# Shaping a Minibinder for a Cotton X8 Domain

How does a binder grip a surface where charged and greasy groups sit side by side? This site, on an X8 domain-containing protein from Gossypium (cotton), mixes lysines and small polar residues with exposed leucine and valine. Each lysine is itself a mixture, with a hydrocarbon stem and a positive tip.

Target sequence: MKPGQPLPKPVQPMPSPPADNAKKFCVPKPEATDAQLQNNLDYACGQGIDCRPIQAGGVCVEPATVRSRAAFAMNSYFKSKLGVDSACDFGGTGQLTTVDPSYGNCRYV

The starting design is a minibinder of 81 residues.

Starting sequence: GEEGDEDMELSPEDERMMEYIISQPIFSEEHYQEMMREFEAQLADPNKSEEELEETRFLMRLLRIAYRRWLRRQRRRRRSQ

Folding the sequences together gives this model.
Amino acid sequence: MKPGQPLPKPVQPMPSPPADNAKKFCVPKPEATDAQLQNNLDYACGQGIDCRPIQAGGVCVEPATVRSRAAFAMNSYFKSKLGVDSACDFGGTGQLTTVDPSYGNCRYV
Amino acid sequence: GEEGDEDMELSPEDERMMEYIISQPIFSEEHYQEMMREFEAQLADPNKSEEELEETRFLMRLLRIAYRRWLRRQRRRRRSQ
């Protein structure tokens, strides 16, 4: 029966190994403000993740919004911590997703 | 080694993740120890499901492999000086 199968939708974009260990990403919550996200961006890049993709000439520089740049930086920081859930908190402004936020040549790890 | 790290059947994705992490400027002895402390705290959290605990154990194993690989690279750099 296809109707009433909510599980296939959440995992479709990330075919998992049999253990269903879907890849997680860290992205901003919808309610996070630009000021919060700028702080997150500055923190992550200042900690030493590779922010070149969101800098001039980088493949993630577009769209040129603080939200898009912060999403990349927050996820890079989260992955630099091997995806431990607390690394996505960012003072309550981050959220976990299994939807791959990559676009074009901007590939999230 | 401990847990047979170099013998693990890592997916290409896991290999890529390990290489990514140890290539980041943030990765250091302190960064490794902080991550291990956070994973250990998760293992002690009574609100974690068994699935979450198994994921944490896998990530700790992956982190140990990454750390040893990073240490080997640090020793090679010193030897090349």
């Amino acid at each position: 029966m296809k109707p009433g199968q909510p599980l296939p939708k959440p995992v479709q974009p990330m075919p998992s190994p049999p253990a269903d260990n879907a890849k997680k990403f860290c992205v901003p919550k919808p309610e996070a403000t630009d000021a919060q996200l700028q702080n997150n961006l500055d923190y992550a890049c200042g900690q030493g993740i590779d922010c070149r993709p969101i800098q001039a000439g980088g493949v993630c520089v577009e769209p040129a919004t603080v939200r898009s740049r912060a999403a990349f930086a927050m996820n890079s920081y989260f992955k630099s911590k091997l995806g431990v859930d607390s690394a996505c908190d960012f003072g309550g402004t981050g959220q976990l997703t299994t939807v791959d936020p990559s676009y074009g040549n901007c590939r999230y790890v | 080694g401990e847990e047979g790290d170099e013998d693990m059947e890592l997916s290409p994705e896991d290999e890529r993740m390990m290489e990514y992490i140890i290539s980041q400027p943030i990765f250091s002895e302190e960064h490794y120890q902080e991550m291990m402390r956070e994973f250990e705290a998760q293992l002690a959290d009574p609100n974690k499901s068994e699935e979450e605990l198994e994921e944490t154990r896998f990530l700790m194993r992956l982190l140990r492999i990454a750390y040893r690989r990073w240490l080997r690279r640090q020793r090679r750099r010193r030897r090349s000086q």

Every structure and binding verdict here comes from computation, not from experiment. Each round changes the binder and compares the result with the parent sequence, meaning the best design so far.

## Round 1

Q: Glu34, in the binder's third helix, forms a salt bridge with target Lys81. What does Glu34→Tyr do?

A: Computed binding falls sharply, and the variant cannot be placed on the target with confidence. Tyrosine lacks the negative charge that paired with the lysine, which may explain the loss. The change is dropped.

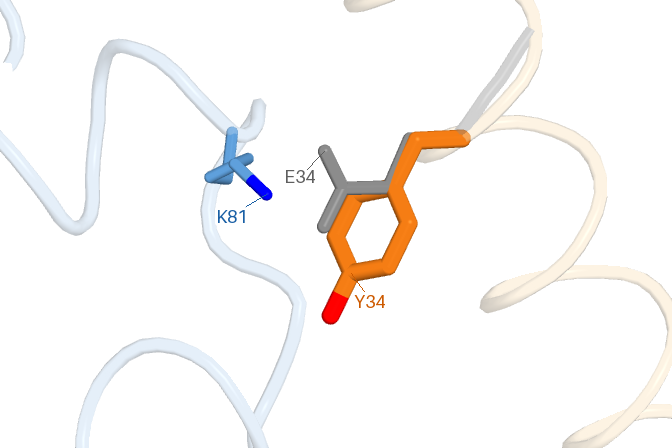
Glu34→Tyr laid onto the earlier pose near target Lys81, with the old side chain gray, the new one orange and target residues blue. Throughout, dashed lines are the polar contacts of just the one model drawn; the text follows the consensus of the predictions, so the two can differ.

## Round 2

Q: Tyr20, in the second helix, hydrogen-bonds to target Ser76 and lies against target Lys79 and Val109. Met35, in the third, touches target Lys81 and Leu82, while Leu53, in the fourth, has no lasting partner. How do Tyr20→Phe, Met35→Leu and Leu53→Arg fare together?

A: Computed binding goes up, and all three enter the parent sequence. Phe20 loses the hydrogen bond but keeps the same neighbours, Leu35 retains only target Lys81, and Arg53 makes no consistent contact. The hydroxyl seems dispensable here, though no single change can take the credit.

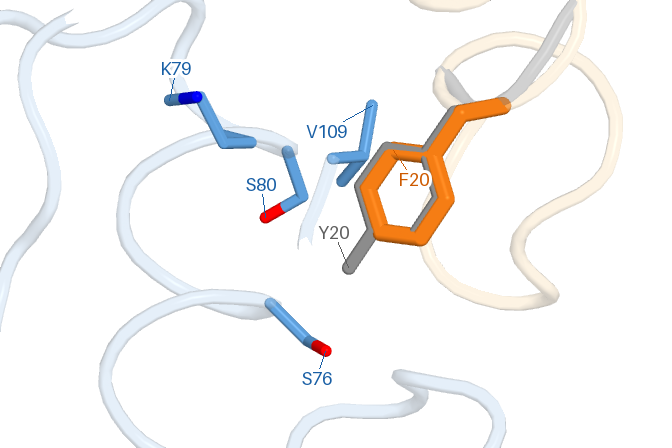
Tyr20→Phe among target Ser76, Lys79, Ser80 and Val109.

## Round 3

Q: Ile26, in a binder loop, rests on target Gln47 and Gly48 and shares a backbone hydrogen bond with the latter. In the fourth helix, Phe58 meets target Pro17 and Leu59 grazes target Leu82. What follows from Ile26→Lys, Phe58→Leu and Leu59→Val?

A: Computed binding goes down steeply, so none is kept. Lys26 preserves the backbone bond and hydrogen-bonds to target Ser80, but leaves Gln47. Leu58 loses the proline, while Val59 settles against target Leu82. Lost nonpolar packing may outweigh the gains, but the three effects cannot be separated.

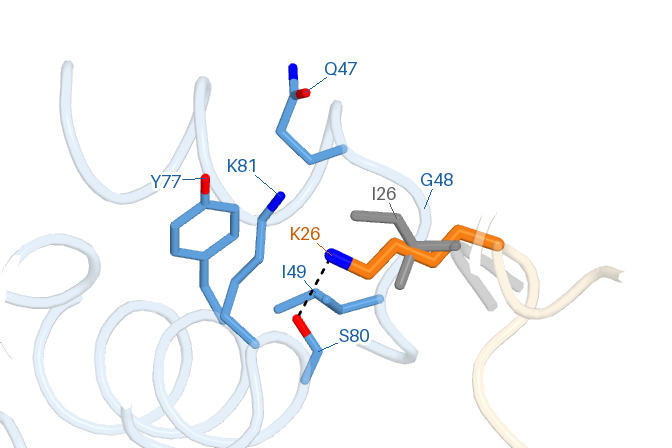
Ile26→Lys with target Gln47, Gly48 and Ser80.

## Round 4

Q: In the current parent sequence, Glu34 only brushes target Lys81. What happens with Glu34→Lys?

A: The result is a large drop in computed binding, and Glu34 stays. Lys34 finds no stable partner, although binder Glu38 gains a salt bridge with target Lys81. Both replacements at position 34 remove an acid, suggesting that negative charge helps here even without close contact.

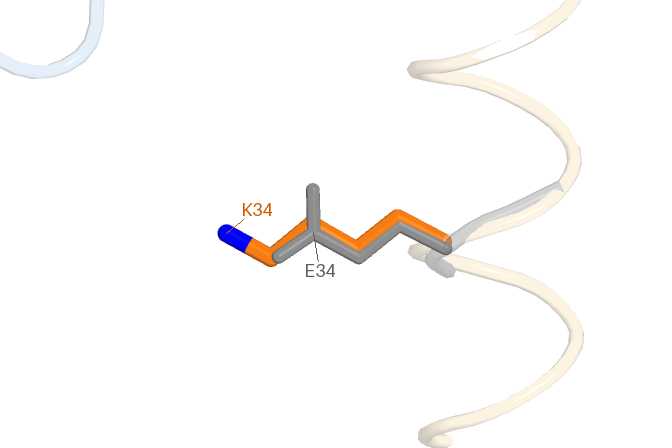
Glu34→Lys, with no target residue near enough to be drawn.

## Round 5

Q: His31, in the third helix, hydrogen-bonds to the backbone of target Ser80 and leans on target Lys81. Where does His31→Phe lead?

A: Up goes computed binding, and Phe31 joins the parent sequence. The hydrogen bond disappears while the lysine contact remains. A nonpolar ring probably suits the lysine's hydrocarbon stem, and it costs less to pull out of water than histidine does.

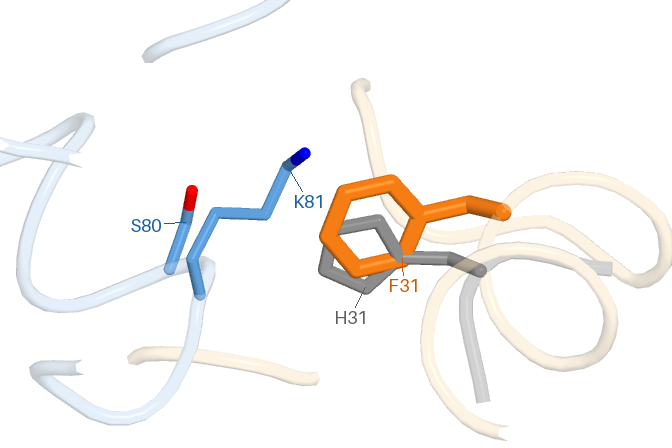
His31→Phe beside target Ser80 and Lys81.

## Round 6

Q: Ile26 still lies against target Gln47 and Gly48, bonded backbone to backbone with the glycine. What does Ile26→His do by itself?

A: It sends computed binding far down and is discarded. His26 hydrogen-bonds to the backbone of target Gly48 and touches target Ile49, but loses Gln47. Binder Pro25 also leaves that glycine, and binder Glu13 loses its salt bridge with target Lys23. A branched, nonpolar side chain may seat this loop better than either polar replacement.

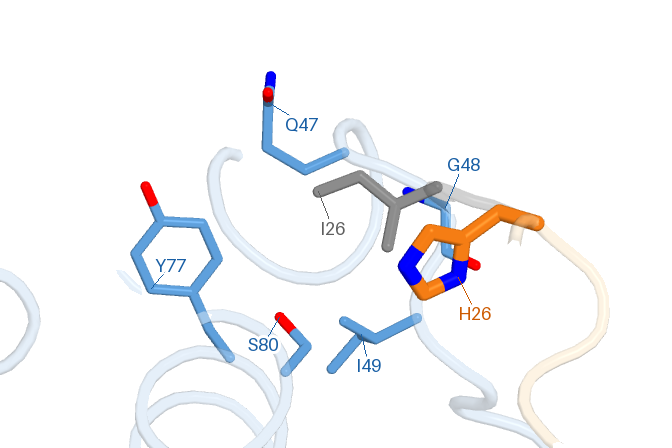
Ile26→His near target Gln47, Gly48 and Ile49.

## Round 7

Q: Ile21, in the second helix, presses against target Leu82. How does Ile21→Glu fare?

A: Computed binding drops heavily, no reliable pose emerges, and the change is set aside. A carboxylate beside leucine would give up water without gaining a partner there, a plausible reason for the loss.

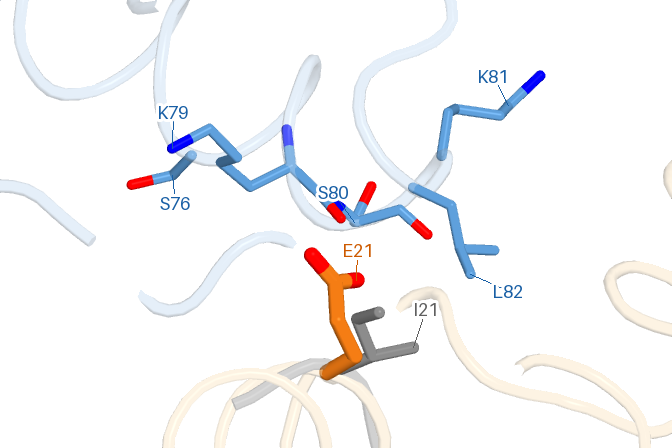
Ile21→Glu laid onto the earlier pose, near target Lys79, Ser80 and Leu82.

## Round 8

Q: Leu63, in the fourth helix, also touches target Leu82. What comes of swapping it for its isomer, Leu63→Ile?

A: Computed binding goes down a long way, so Leu63 remains. Ile63 still reaches the same target leucine, and the contacts do not explain the result. Isoleucine branches closer to the backbone, which might disturb the helix or its packing.

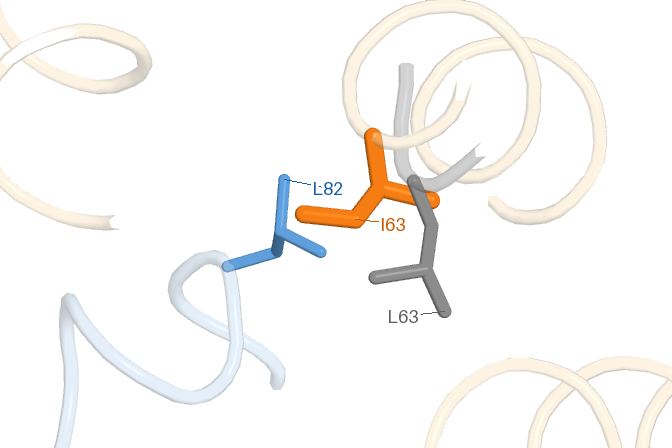
Leu63→Ile next to target Leu82.

## Round 9

Q: Phe39, in the third helix, covers target Leu82 and Val84. What does the added hydroxyl of Phe39→Tyr bring?

A: It brings a steep fall in computed binding, and the parent sequence stands. Tyr39 hydrogen-bonds to the backbone of target Lys81 and keeps Leu82, but loses Val84. Satisfying the hydroxyl may pull the ring away from its nonpolar seat.

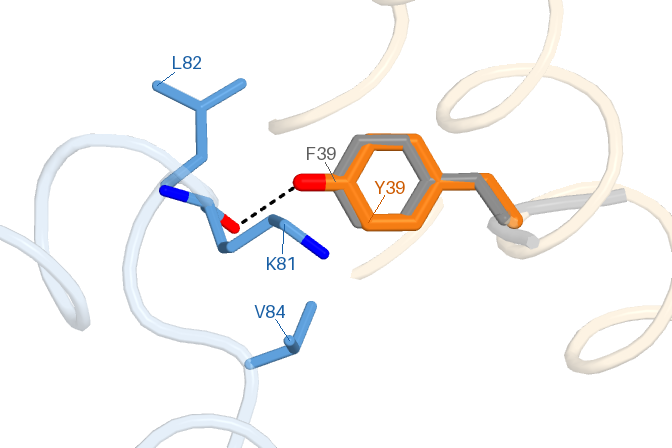
Phe39→Tyr with target Lys81, Leu82 and Val84.

## Round 10

Q: With Ile21 still against target Leu82, what is the effect of Ile21→Phe?

A: Computed binding ends up far lower, and the change is dropped. Phe21 touches target Ser80 as well as Leu82, but the salt bridge between binder Glu13 and target Lys23 breaks. The bulky ring may push the second helix out of place.

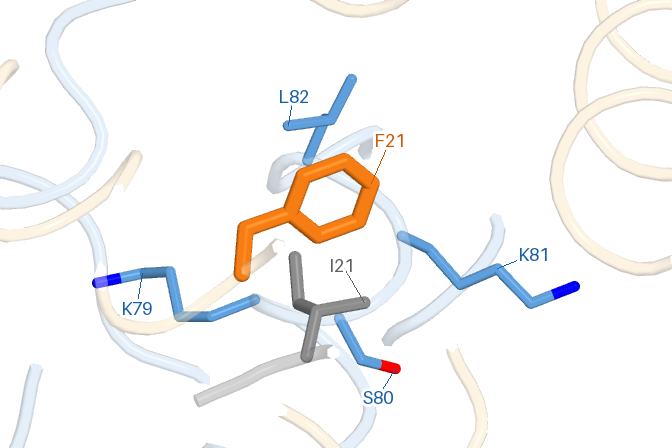
Ile21→Phe among target Lys79, Ser80, Lys81 and Leu82.

## Round 11

Q: How does Ile21→Ala fare at that same contact with target Leu82?

A: Computed binding goes up, and Ala21 is carried forward. It touches target Ser80 instead of the leucine. Elsewhere, binder Gln42 gains a hydrogen bond to target Ser86, and binder Leu59 meets target Val84. Given the glutamate and phenylalanine results, space here seems tight, and a small, uncharged side chain may let the whole binder settle.

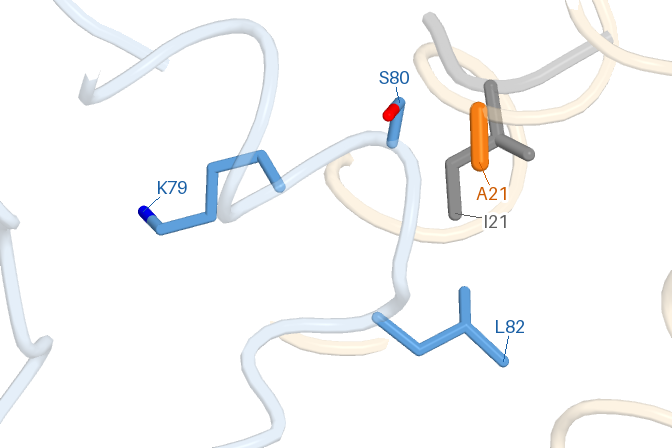
Ile21→Ala near target Lys79, Ser80 and Leu82.

## Round 12

Q: Phe20 lies against target Ser76, Lys79 and Val109, and Ala21 against target Ser80. Glu38, in the third helix, forms a salt bridge with target Lys81. What do Phe20→Leu, Ala21→Lys and Glu38→Asp do together?

A: Computed binding plunges, and all three are rejected. The binder takes a different pose, with Leu20 lacking a regular partner, Lys21 against target Leu82 and Asp38 against target Val84. Losing the ring, crowding position 21 or shortening the acid could each contribute.

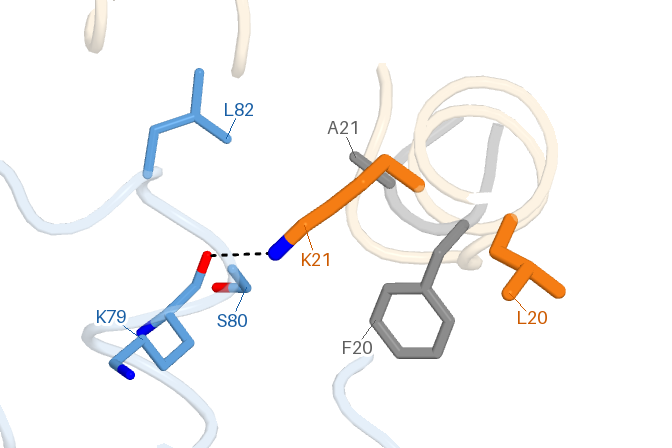
Ala21→Lys and Phe20→Leu with target Lys79, Ser80 and Leu82.

## Round 13

Q: Arg16, in the second helix, just skims target Val109. What does the charge reversal Arg16→Glu do?

A: Computed binding holds about level, so Arg16 stays. Glu16 forms a salt bridge with target Lys23 and rests on Val109. That lysine already pairs with binder Glu13 in the parent sequence, so another acid may add little.

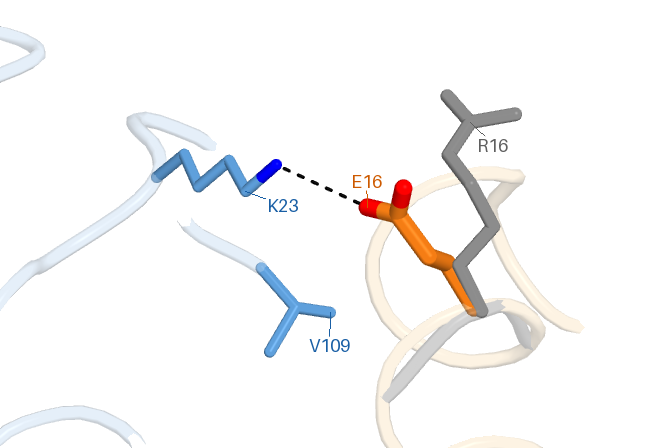
Arg16→Glu near target Lys23 and Val109.

## Round 14

Q: Phe31 sits against target Lys81. How does Phe31→Met compare?

A: Computed binding goes down, and Phe31 is retained. Met31 still touches the lysine, but binder Glu38 loses its salt bridge to it, and binder Gln42 loses its bond to target Ser86. A rigid, nonpolar ring may steady the lysine better than a flexible chain does.

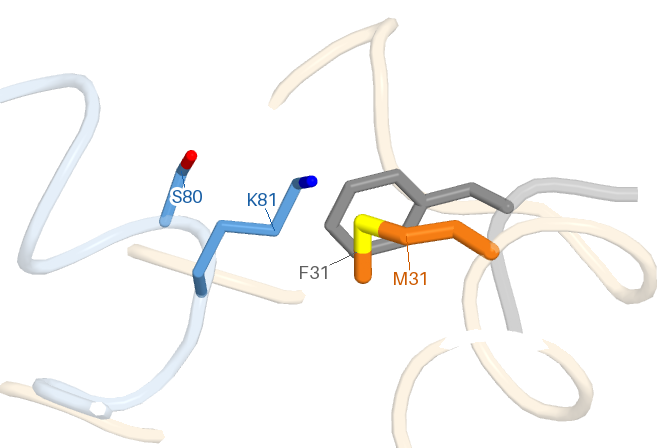
Phe31→Met beside target Ser80 and Lys81.

## Round 15

Q: Leu62, in the fourth helix, contacts target Leu82. What follows from Leu62→Trp?

A: A large loss of computed binding follows, and the change is discarded. Trp62 keeps the contact, and new ones appear, including binder Leu35 with target Leu82. However, binder Gln42 parts from target Ser86, and binder Leu59 from target Val84. The large ring probably forces its neighbours to rearrange.

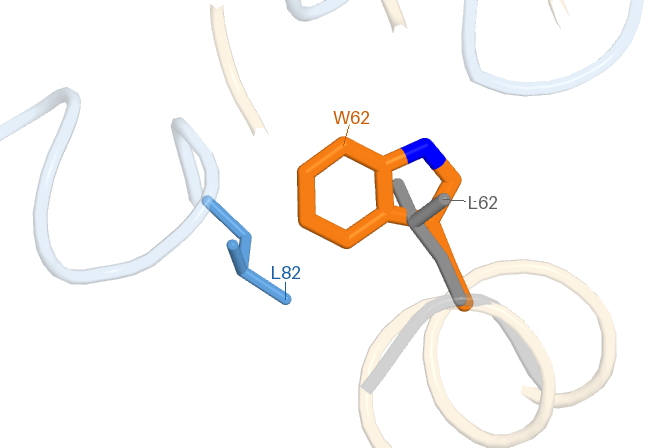
Leu62→Trp next to target Leu82.

## Round 16

Q: Glu13, in the second helix, forms a salt bridge with target Lys23. Phe58 now has no consistent partner, and Leu59 touches target Val84. What comes of Glu13→Asp, Phe58→Tyr and Leu59→Lys?

A: Computed binding is essentially unchanged, and the parent sequence stands. Asp13 keeps the salt bridge, and Tyr58 remains unengaged. Lys59 lies along target Gly83 and Val84 and hydrogen-bonds to the backbone of target Leu82, while binder Gln42 and Leu62 lose their contacts. Gains and losses may cancel.

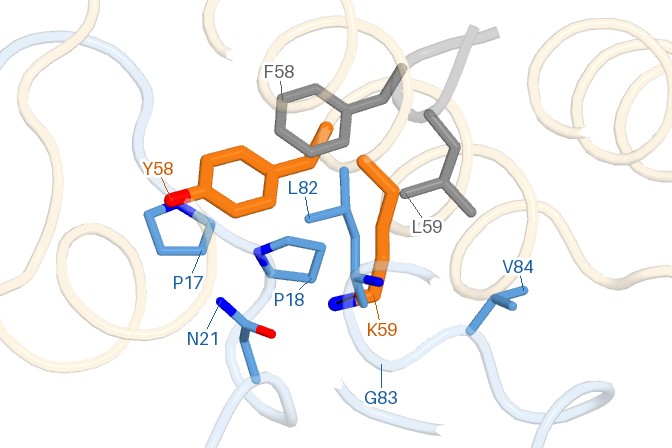
Leu59→Lys and Phe58→Tyr with target Pro17, Pro18, Leu82, Gly83 and Val84.

## Round 17

Q: Leu62 again starts out against target Leu82. What does Leu62→Pro do?

A: Computed binding declines, so Leu62 stays. Pro62 scarcely reaches the target leucine, and proline cannot donate the backbone hydrogen bond a helix normally uses. Together with the tryptophan result, this suggests a need for a medium-sized, helix-friendly side chain.

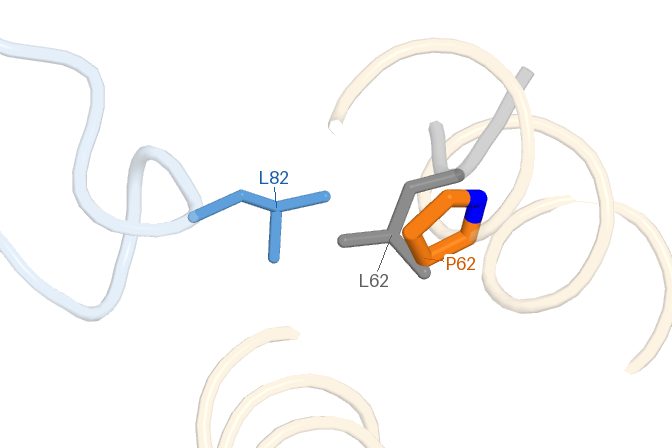
Leu62→Pro near target Leu82.

## Round 18

Q: Leu35 rests against target Lys81. What is the outcome of Leu35→Lys?

A: Computed binding goes sharply down, and the change is dropped. The pose shifts and Lys35 has no lasting contact. Binder Glu38, Phe39 and Gln42 lose their holds on target Lys81, Val84 and Ser86, respectively. Repulsion between the two lysines is a likely cause.

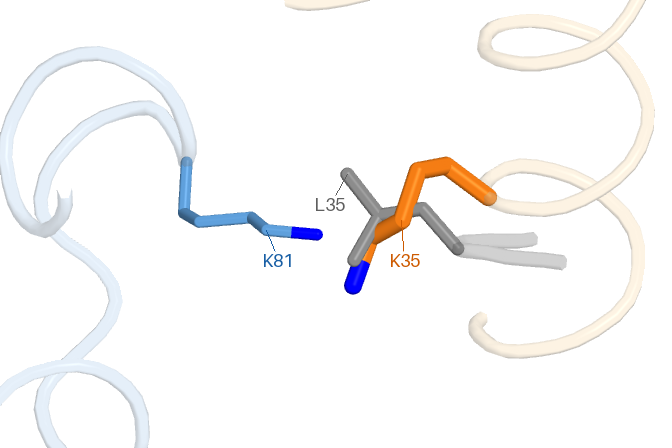
Leu35→Lys near target Lys81.

## The resulting design

The best design comes from round 11 and carries Tyr20→Phe, Ile21→Ala, His31→Phe, Met35→Leu and Leu53→Arg. Its computed binding is far above that of the starting design, and its interface is predicted with confidence.

Final sequence: GEEGDEDMELSPEDERMMEFAISQPIFSEEFYQELMREFEAQLADPNKSEEEREETRFLMRLLRIAYRRWLRRQRRRRRSQ

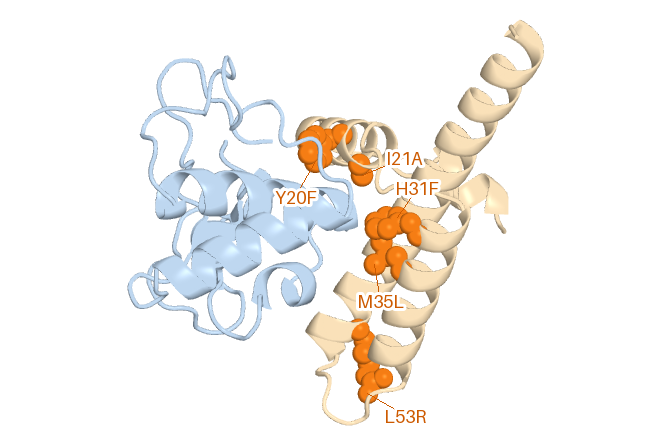
The whole final complex, with the target pale blue, the binder pale orange and side chains that differ from the start as orange spheres.

## What this target wants from a binder

The predictions favor a closely fitted nonpolar cover for target Leu82 and Val84, supplied by binder Met17, Phe39, Leu59, Leu62 and Leu63. Shape appears to matter, since even isoleucine in place of Leu63 lowers computed binding greatly.

Around target Lys81, they favor nonpolar packing from binder Phe31 and Leu35, with acids at binder positions 34 and 38. Binder Phe20 spans target Ser76, Lys79 and Val109, and its neighbour at position 21 does best as a small alanine. Binder Ile26 holds the loop against target Gln47 and Gly48. The polar links of binder Glu13, Gln24 and Gln42 to target Lys23, the Asp50 backbone and Ser86 complete the modelled interface.

The predictions disfavor lysine at binder positions 34 and 35, bulk or charge at 21, polar replacements at 26, a hydroxyl at 39, and tryptophan or proline at 62. A new hydrogen bond or salt bridge does not by itself raise computed binding here, so the designs favored are those that preserve the surrounding fit.